The target is the sulfur-carrier protein of Candidatus Hakubella thermalkaliphila.

Target sequence: MIEVKLYAYLPNISKSRRRELKISPEEGLTVQDILVREQLPLQIARVVMVNGRRVEMDYLLKDGDEMAVFPPVAGG

Starting nanobody, numbered sequentially along the chain: QLQLVESGGGLVQAGGSMRLSCAASRNIDIYLAGWHRQAPGKQRELVAKITLDVIVYADSVKGRFTISRDNTKNTVYLQMNSLKVEDTAVYYCAAFIADDTRWYWGQGTQVTVSS

Predicted structure:
């Protein structure tokens, strides 16, 4: 399973309204796929971490990955 | 309900080109869609997938196939060049519709590549 955590207010605006998601691995599954499935605008889901490292939208998710999504913060 | 309709399949000689189209039955934006294929006796496999601006290809088709979409026509395309006999399969269009939280699949179109 891939574990996805939506931080801060993201679960309040996501399609699932869930803080934690468990996703079965799929061929070609990317970070952007998850954000699109949850209807999270890319300008709001600004930082994505996988296994503690920041990744880009085209990162291919694999079984056992832990993905975290964070909204923007003021002052960076 | 939403229907996806593939078109453009048929018989083609090896080295040839073919373009598949997948049209949605409703006027909706398609932001997560792809093509899969299944050869006789094999499992269905991903060929190409497109989201907003991220595209993924199976290794076996990289450089030969191009996925694209035109949301003004609610249509997803697969341009297949330099076709090989091993590309022979039924090709299925798929789209994830977030409002419905589900995948929709087309009925498939046969592509046959003769040597």
């Amino acid at each position: 399973m891939i574990e996805v955590k939506l931080y801060a207010y993201l679960p309040n605006i996501s399609k699932s309204r869930r803080r934690e998601l468990k996703i079965s691995p799929e061929e070609g599954l990317t970070v952007q796929d998850i954000l699109v499935r949850e209807q999270l605008p890319l300008q709001i889901a600004r930082v994505v971490m996988v296994n503690g490292r920041r990744v880009e939208m085209d990162y291919l998710l694999k079984d056992g990955d832990e993905m975290a999504v964070f909204p923007p913060v003021a002052g960076g | 309900q939403l229907q996806l309709v593939e078109s453009g399949g048929g018989l083609v000689q090896a080295g040839g080109s073919m373009r598949l189209s997948c049209a949605a039955s409703r006027n909706i934006d398609i932001y997560l869609a792809g093509w899969h294929r299944q050869a006789p006796g094999k499992q269905r496999e991903l060929v190409a997938k497109i989201t907003l601006d991220v595209i993924v290809y199976a290794d076996s088709v990289k450089g030969r196939f191009t996925i694209s979409r035109d949301n003004t026509k609610n249509t997803v395309y697969l341009q297949m060049n330099s076709l090989k006999v091993e590309d022979t399969a039924v090709y299925y269009c798929a789209a994830f519709i977030a409002d419905d939280t589900r995948w929709y699949w087309g009925q498939g179109t046969q592509v046959t590549v003769s040597s």

All structures and effects described here come from computation, and none has been measured experimentally.

The first design makes the mutation D53Q in the nanobody's CDR2, and the predicted effect is negative. D53 hydrogen bonds to Q32, on a target helix, through both its backbone and its side chain. Glutamine can also form hydrogen bonds, but it is longer and uncharged, so it may suit this partner less well. That is an inference, since the variant cannot be placed reliably on the target. The starting sequence remains the working design.

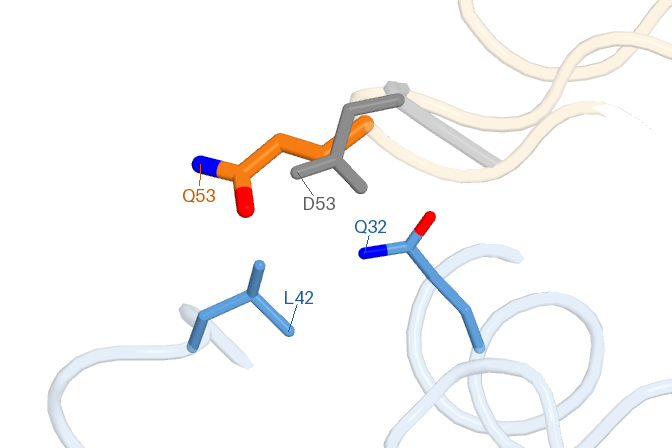
D53Q beside target Q32 and L42, with the old side chain in gray, the new one in orange and the target's residues in blue. These views use one predicted model apiece and draw its polar contacts as dashes; the description keeps to bonds found in a majority of the models.

T51L/L52M, in the same loop, is predicted to diminish binding. T51 hydrogen bonds to target Q32 and rests against Q32 and D33, while L52 lies against target V36 and L42 and bonds to Q32 through its backbone. The new contacts are uncertain. Losing the threonine hydroxyl or trading leucine for a more flexible methionine could each be costly, and both mutations are dropped.

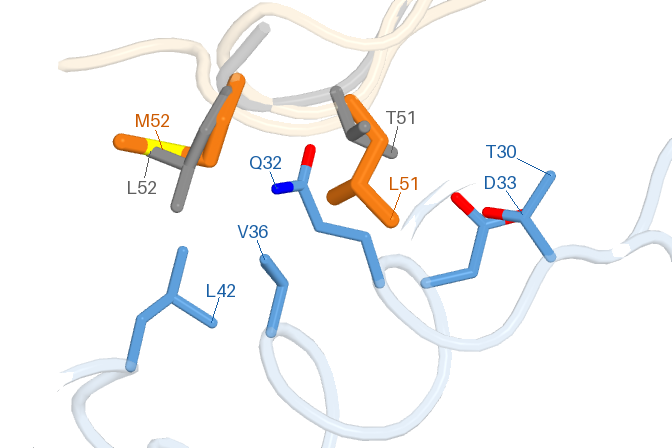
T51L/L52M laid onto the working design's pose, with target T30, Q32, D33, V36 and L42.

For K49V/V54L, also in CDR2, the predicted effect is negative. K49 forms a salt bridge with target D33 and a hydrogen bond to the backbone of target G28, neither of which a valine side chain can make. V54 sits against target Q32, M57 and D58, where leucine would need more room. Without a dependable model of the variant, the loss cannot be assigned to either change.

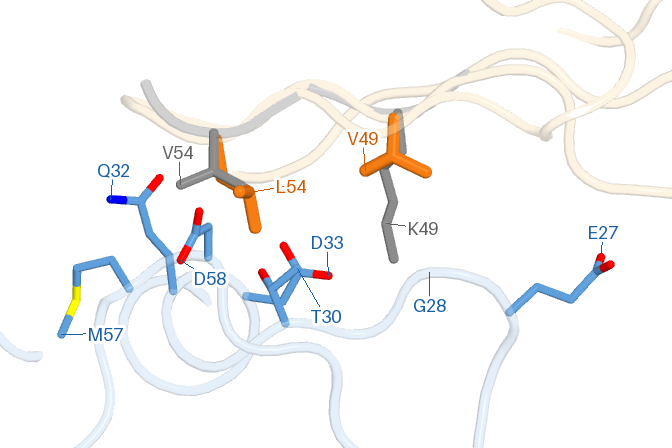
K49V/V54L superimposed on the working design's pose, near target G28, Q32, D33, M57 and D58.

On its own, L52T is predicted to diminish binding. Threonine could in principle keep the backbone bond to target Q32, but it is shorter and more polar than leucine. Although its placement is unresolved, it probably covers the hydrophobic side chains of target V36 and L42 less well. L52 stays.

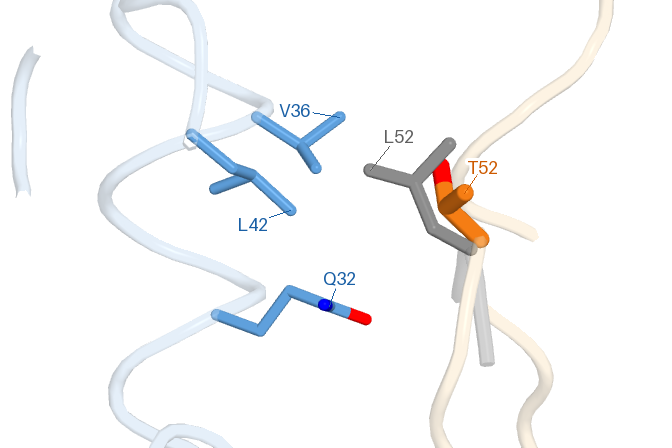
L52T with target Q32, V36 and L42.

The next design, T51H/L52H, has a negative predicted effect. Two polar rings replace the compact threonine next to target Q32 and D33 and the leucine next to target V36 and L42. No clear binding geometry emerges, but crowding against the helix and a poorer hydrophobic match are both plausible.

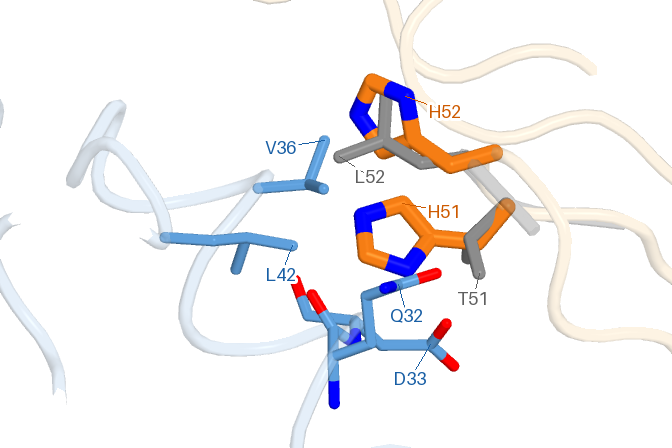
T51H/L52H overlaid on the working design's pose, with target Q32, D33, V36 and L42.

Back at position 53, D53L is predicted to diminish binding. Leucine cannot replace the aspartate's side-chain hydrogen bond to target Q32, and what it does instead is uncertain. Since polar glutamine also fares worse, the position seems to prefer the short, charged aspartate in particular. The working design is still the starting sequence.

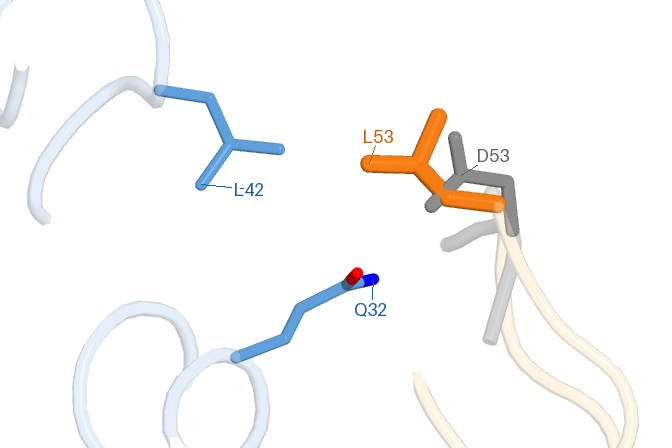
D53L next to target Q32 and L42.

In CDR3, A98V is predicted to boost binding. Alanine touches only target Q39, whereas valine also reaches target V36, probably burying more hydrophobic surface. The interface adjusts elsewhere too: the nanobody's T51 moves its hydrogen bond from target Q32 to D33 and trades its packing against D33 for V36, while the nanobody's D99 loses its hydrogen bond to target Q39. This becomes the working design.

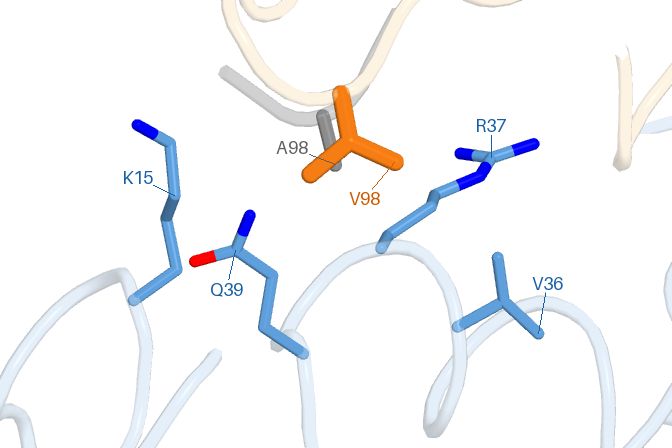
A98V among target K15, V36, R37 and Q39.

With D53E/F96M added, the predicted effect is strongly negative. Glutamate keeps the charge of D53 but carries it farther out, which may spoil the bond to target Q32. In CDR3, methionine removes the aromatic ring that F96 lays against target R37. The modelled complex is too uncertain to separate these explanations, and neither mutation is kept.

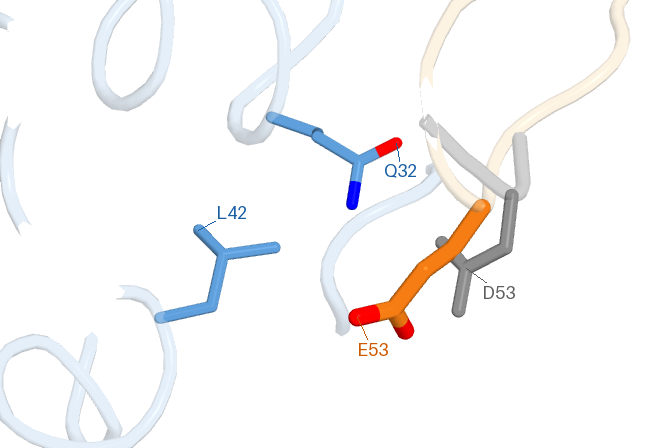
The D53E mutation with target Q32 and L42.

D29A/T101D changes CDR1 and CDR3 together and is predicted to boost binding. Position 29 has no persistent contact with the target before or after, and position 101 only grazes target K15 as either residue. What appears is a hydrogen bond from the backbone of the nanobody's V98 to K15. A nearby aspartate might help orient that lysine, but the direct contacts do not explain the gain or show which mutation supplies it. Both enter the working design.

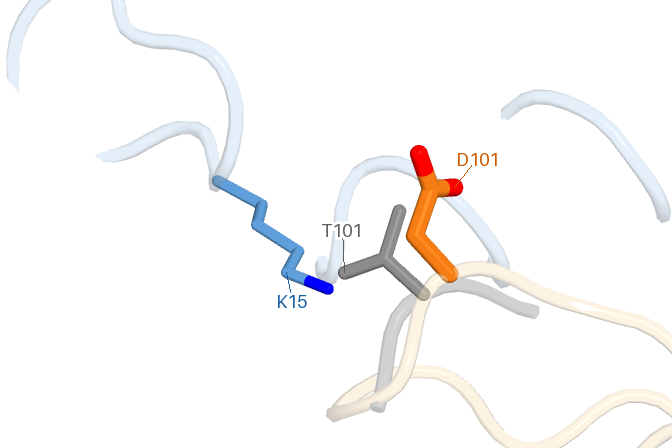
The T101D mutation and target K15.

K49H/V98Q is predicted to diminish binding sharply. Histidine is shorter than lysine and mostly neutral, so it is unlikely to maintain the links to target G28 and D33. V98 by now nestles among target K15, V36, R37 and Q39, and glutamine puts a longer, polar group in that space. Either change could explain why the variant finds no well-defined position.

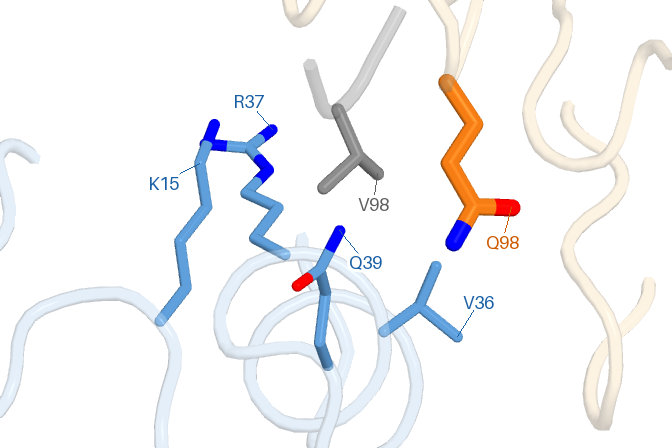
V98Q laid onto the working design's pose, with target K15, V36, R37 and Q39.

The predicted effect of K49E/F96L is strongly negative. Glutamate would face target D33 with a like charge where lysine forms a salt bridge, and it cannot donate a hydrogen bond to the target's G28 backbone. Leucine meanwhile removes the flat ring against target R37. Charge repulsion is a reasonable suspect, though the new contacts are unknown and the mutations are not tested apart.

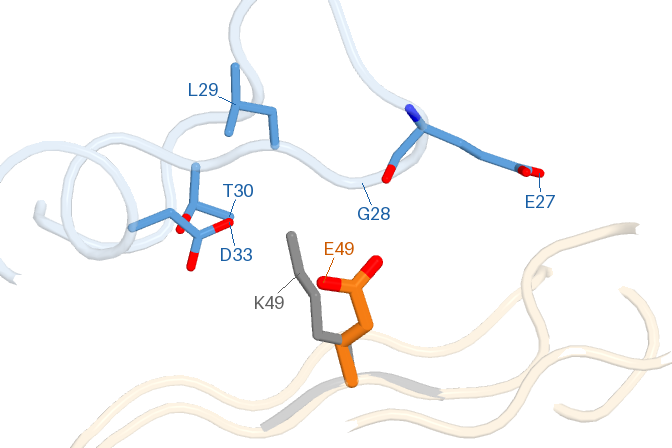
K49E superimposed on the working design's pose, with target E27, G28, L29, T30 and D33.

Pairing the same charge reversal with a proline, K49E/L52P is predicted to diminish binding greatly. Beyond the loss of the lysine's salt bridge, proline restricts the CDR2 backbone and lacks an amide hydrogen. That could disturb both the backbone bond from L52 to target Q32 and its fit against target V36 and L42, although no trustworthy structure is available to show it.

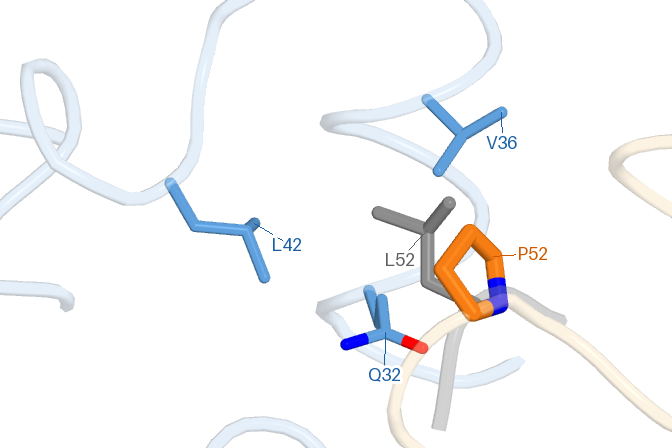
L52P overlaid on the working design's pose, beside target Q32, V36 and L42.

The single mutation V98K has a large negative predicted effect. Valine's neighbours on the target include K15 and R37, so lysine would bring a positive charge close to two others while giving up a compact contact with target V36. Its actual placement is unclear. Taken with the alanine and glutamine variants, this suggests a site suited to a modest hydrophobic side chain, and V98 stays.

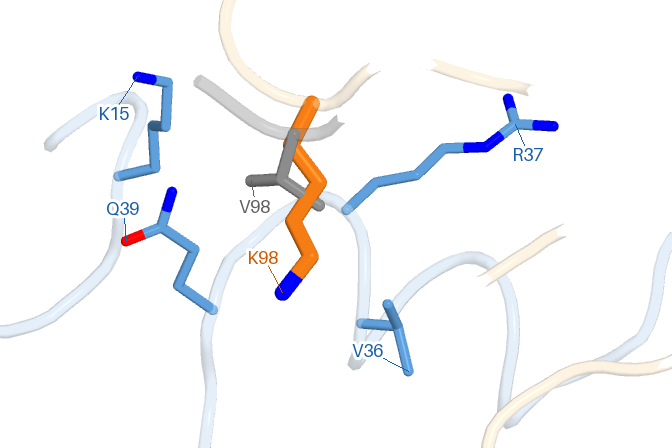
V98K among target K15, V36, R37 and Q39.

For L32I in CDR1, the predicted effect is positive. Leucine lies against the target's charged D33 and R37, whereas isoleucine contacts target V36. The two side chains are the same size, so the gain plausibly comes from shape, with branching nearer the backbone suiting this part of the helix. I32 is carried into the working design.

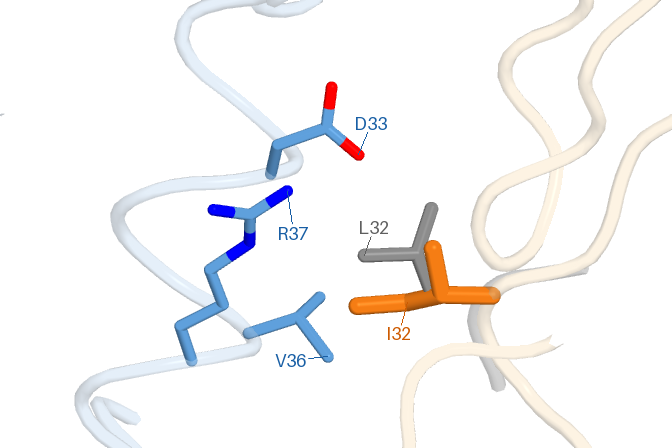
L32I with target D33, V36 and R37.

Y31D/I32T, in the same loop, is predicted to boost binding. Y31 has no lasting contact with the target, but D31 settles against target V36. Position 32 gives up its own contact with V36 and, as threonine, only brushes target D33. The nanobody's K49 also regains close contact with target G28. Aspartate is not an obvious partner for valine, so the benefit may lie in how the loop sits as a whole, and neither mutation can be credited alone. The working design takes both.

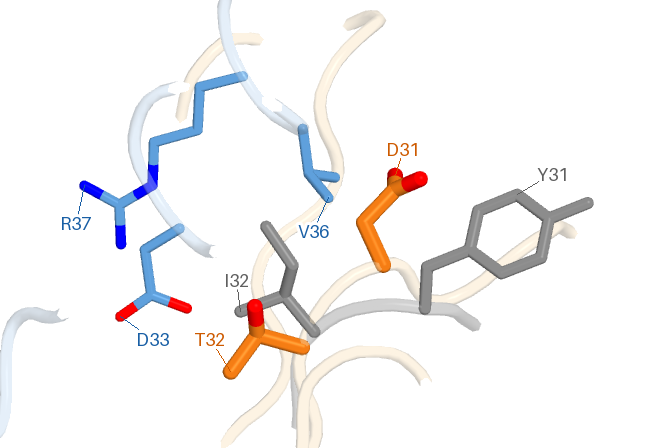
Y31D/I32T beside target D33, V36 and R37.

With T32N/K49G, the predicted effect is strongly negative. Glycine removes the entire side chain that links K49 to target G28 and D33. It also removes a positive charge lying close to target R37, but any relief from that is evidently outweighed. T32 has little contact to lose, which points toward K49G, though the variant's geometry is unresolved and asparagine may contribute. Neither is adopted.

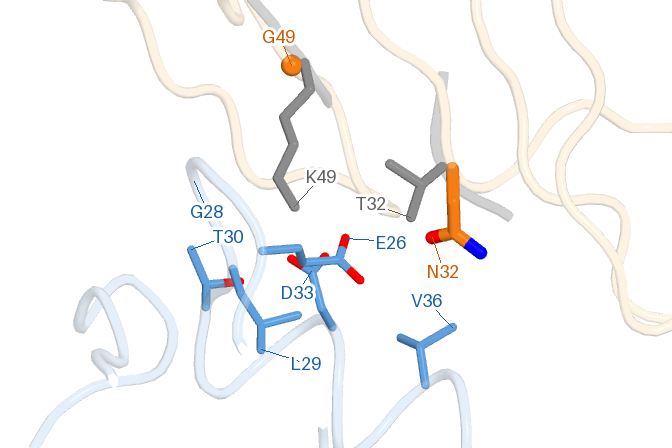
T32N/K49G laid onto the working design's pose, with target E26, G28, L29, T30, D33 and V36.

The best design of the series is therefore D29A/Y31D/L32T/A98V/T101D. It is predicted to bind far better than the starting nanobody, and its interface is modelled with confidence.

Final sequence: QLQLVESGGGLVQAGGSMRLSCAASRNIAIDTAGWHRQAPGKQRELVAKITLDVIVYADSVKGRFTISRDNTKNTVYLQMNSLKVEDTAVYYCAAFIVDDDRWYWGQGTQVTVSS

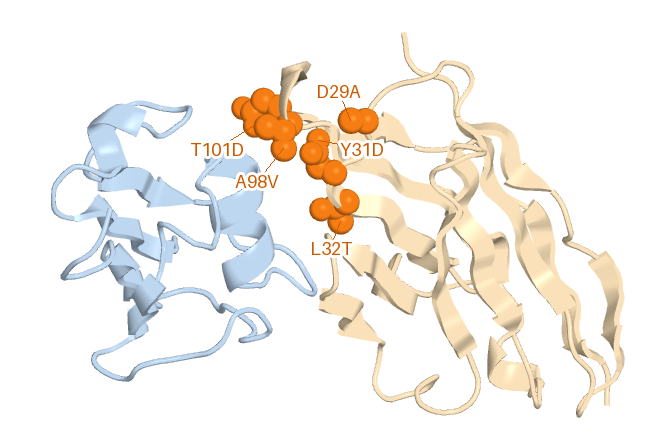
The whole final complex, with the target in pale blue, the nanobody in pale orange and the side chains that differ from the start as orange spheres.

The predictions favor a binder that covers the target helix bearing Q32, D33, V36 and R37, with CDR2 carrying much of the interface. There they prefer a long, positive K49 for target D33 and the G28 backbone, a small hydroxyl-bearing T51 for D33, a hydrophobic L52 against V36 and a short, acidic D53 for Q32. The evidence is most direct at nanobody positions 52 and 53, since 49 and 51 change only in pairs. Around this core, V54 meets target Q32, M57 and D58, and the untested V56 and framework L46 meet target L60 and E27 respectively.

In CDR3, the favored arrangement keeps aromatic F96 against target R37 and puts a compact, hydrophobic valine at 98, among target K15, V36, R37 and Q39. A29 with D101, and D31 with T32, are supported as pairs. The predictions argue against removing or reversing the charge at nanobody position 49, enlarging 51, placing polar residues or proline at 52, replacing the aspartate at 53 or the ring at 96, and putting a long polar or positive side chain at 98.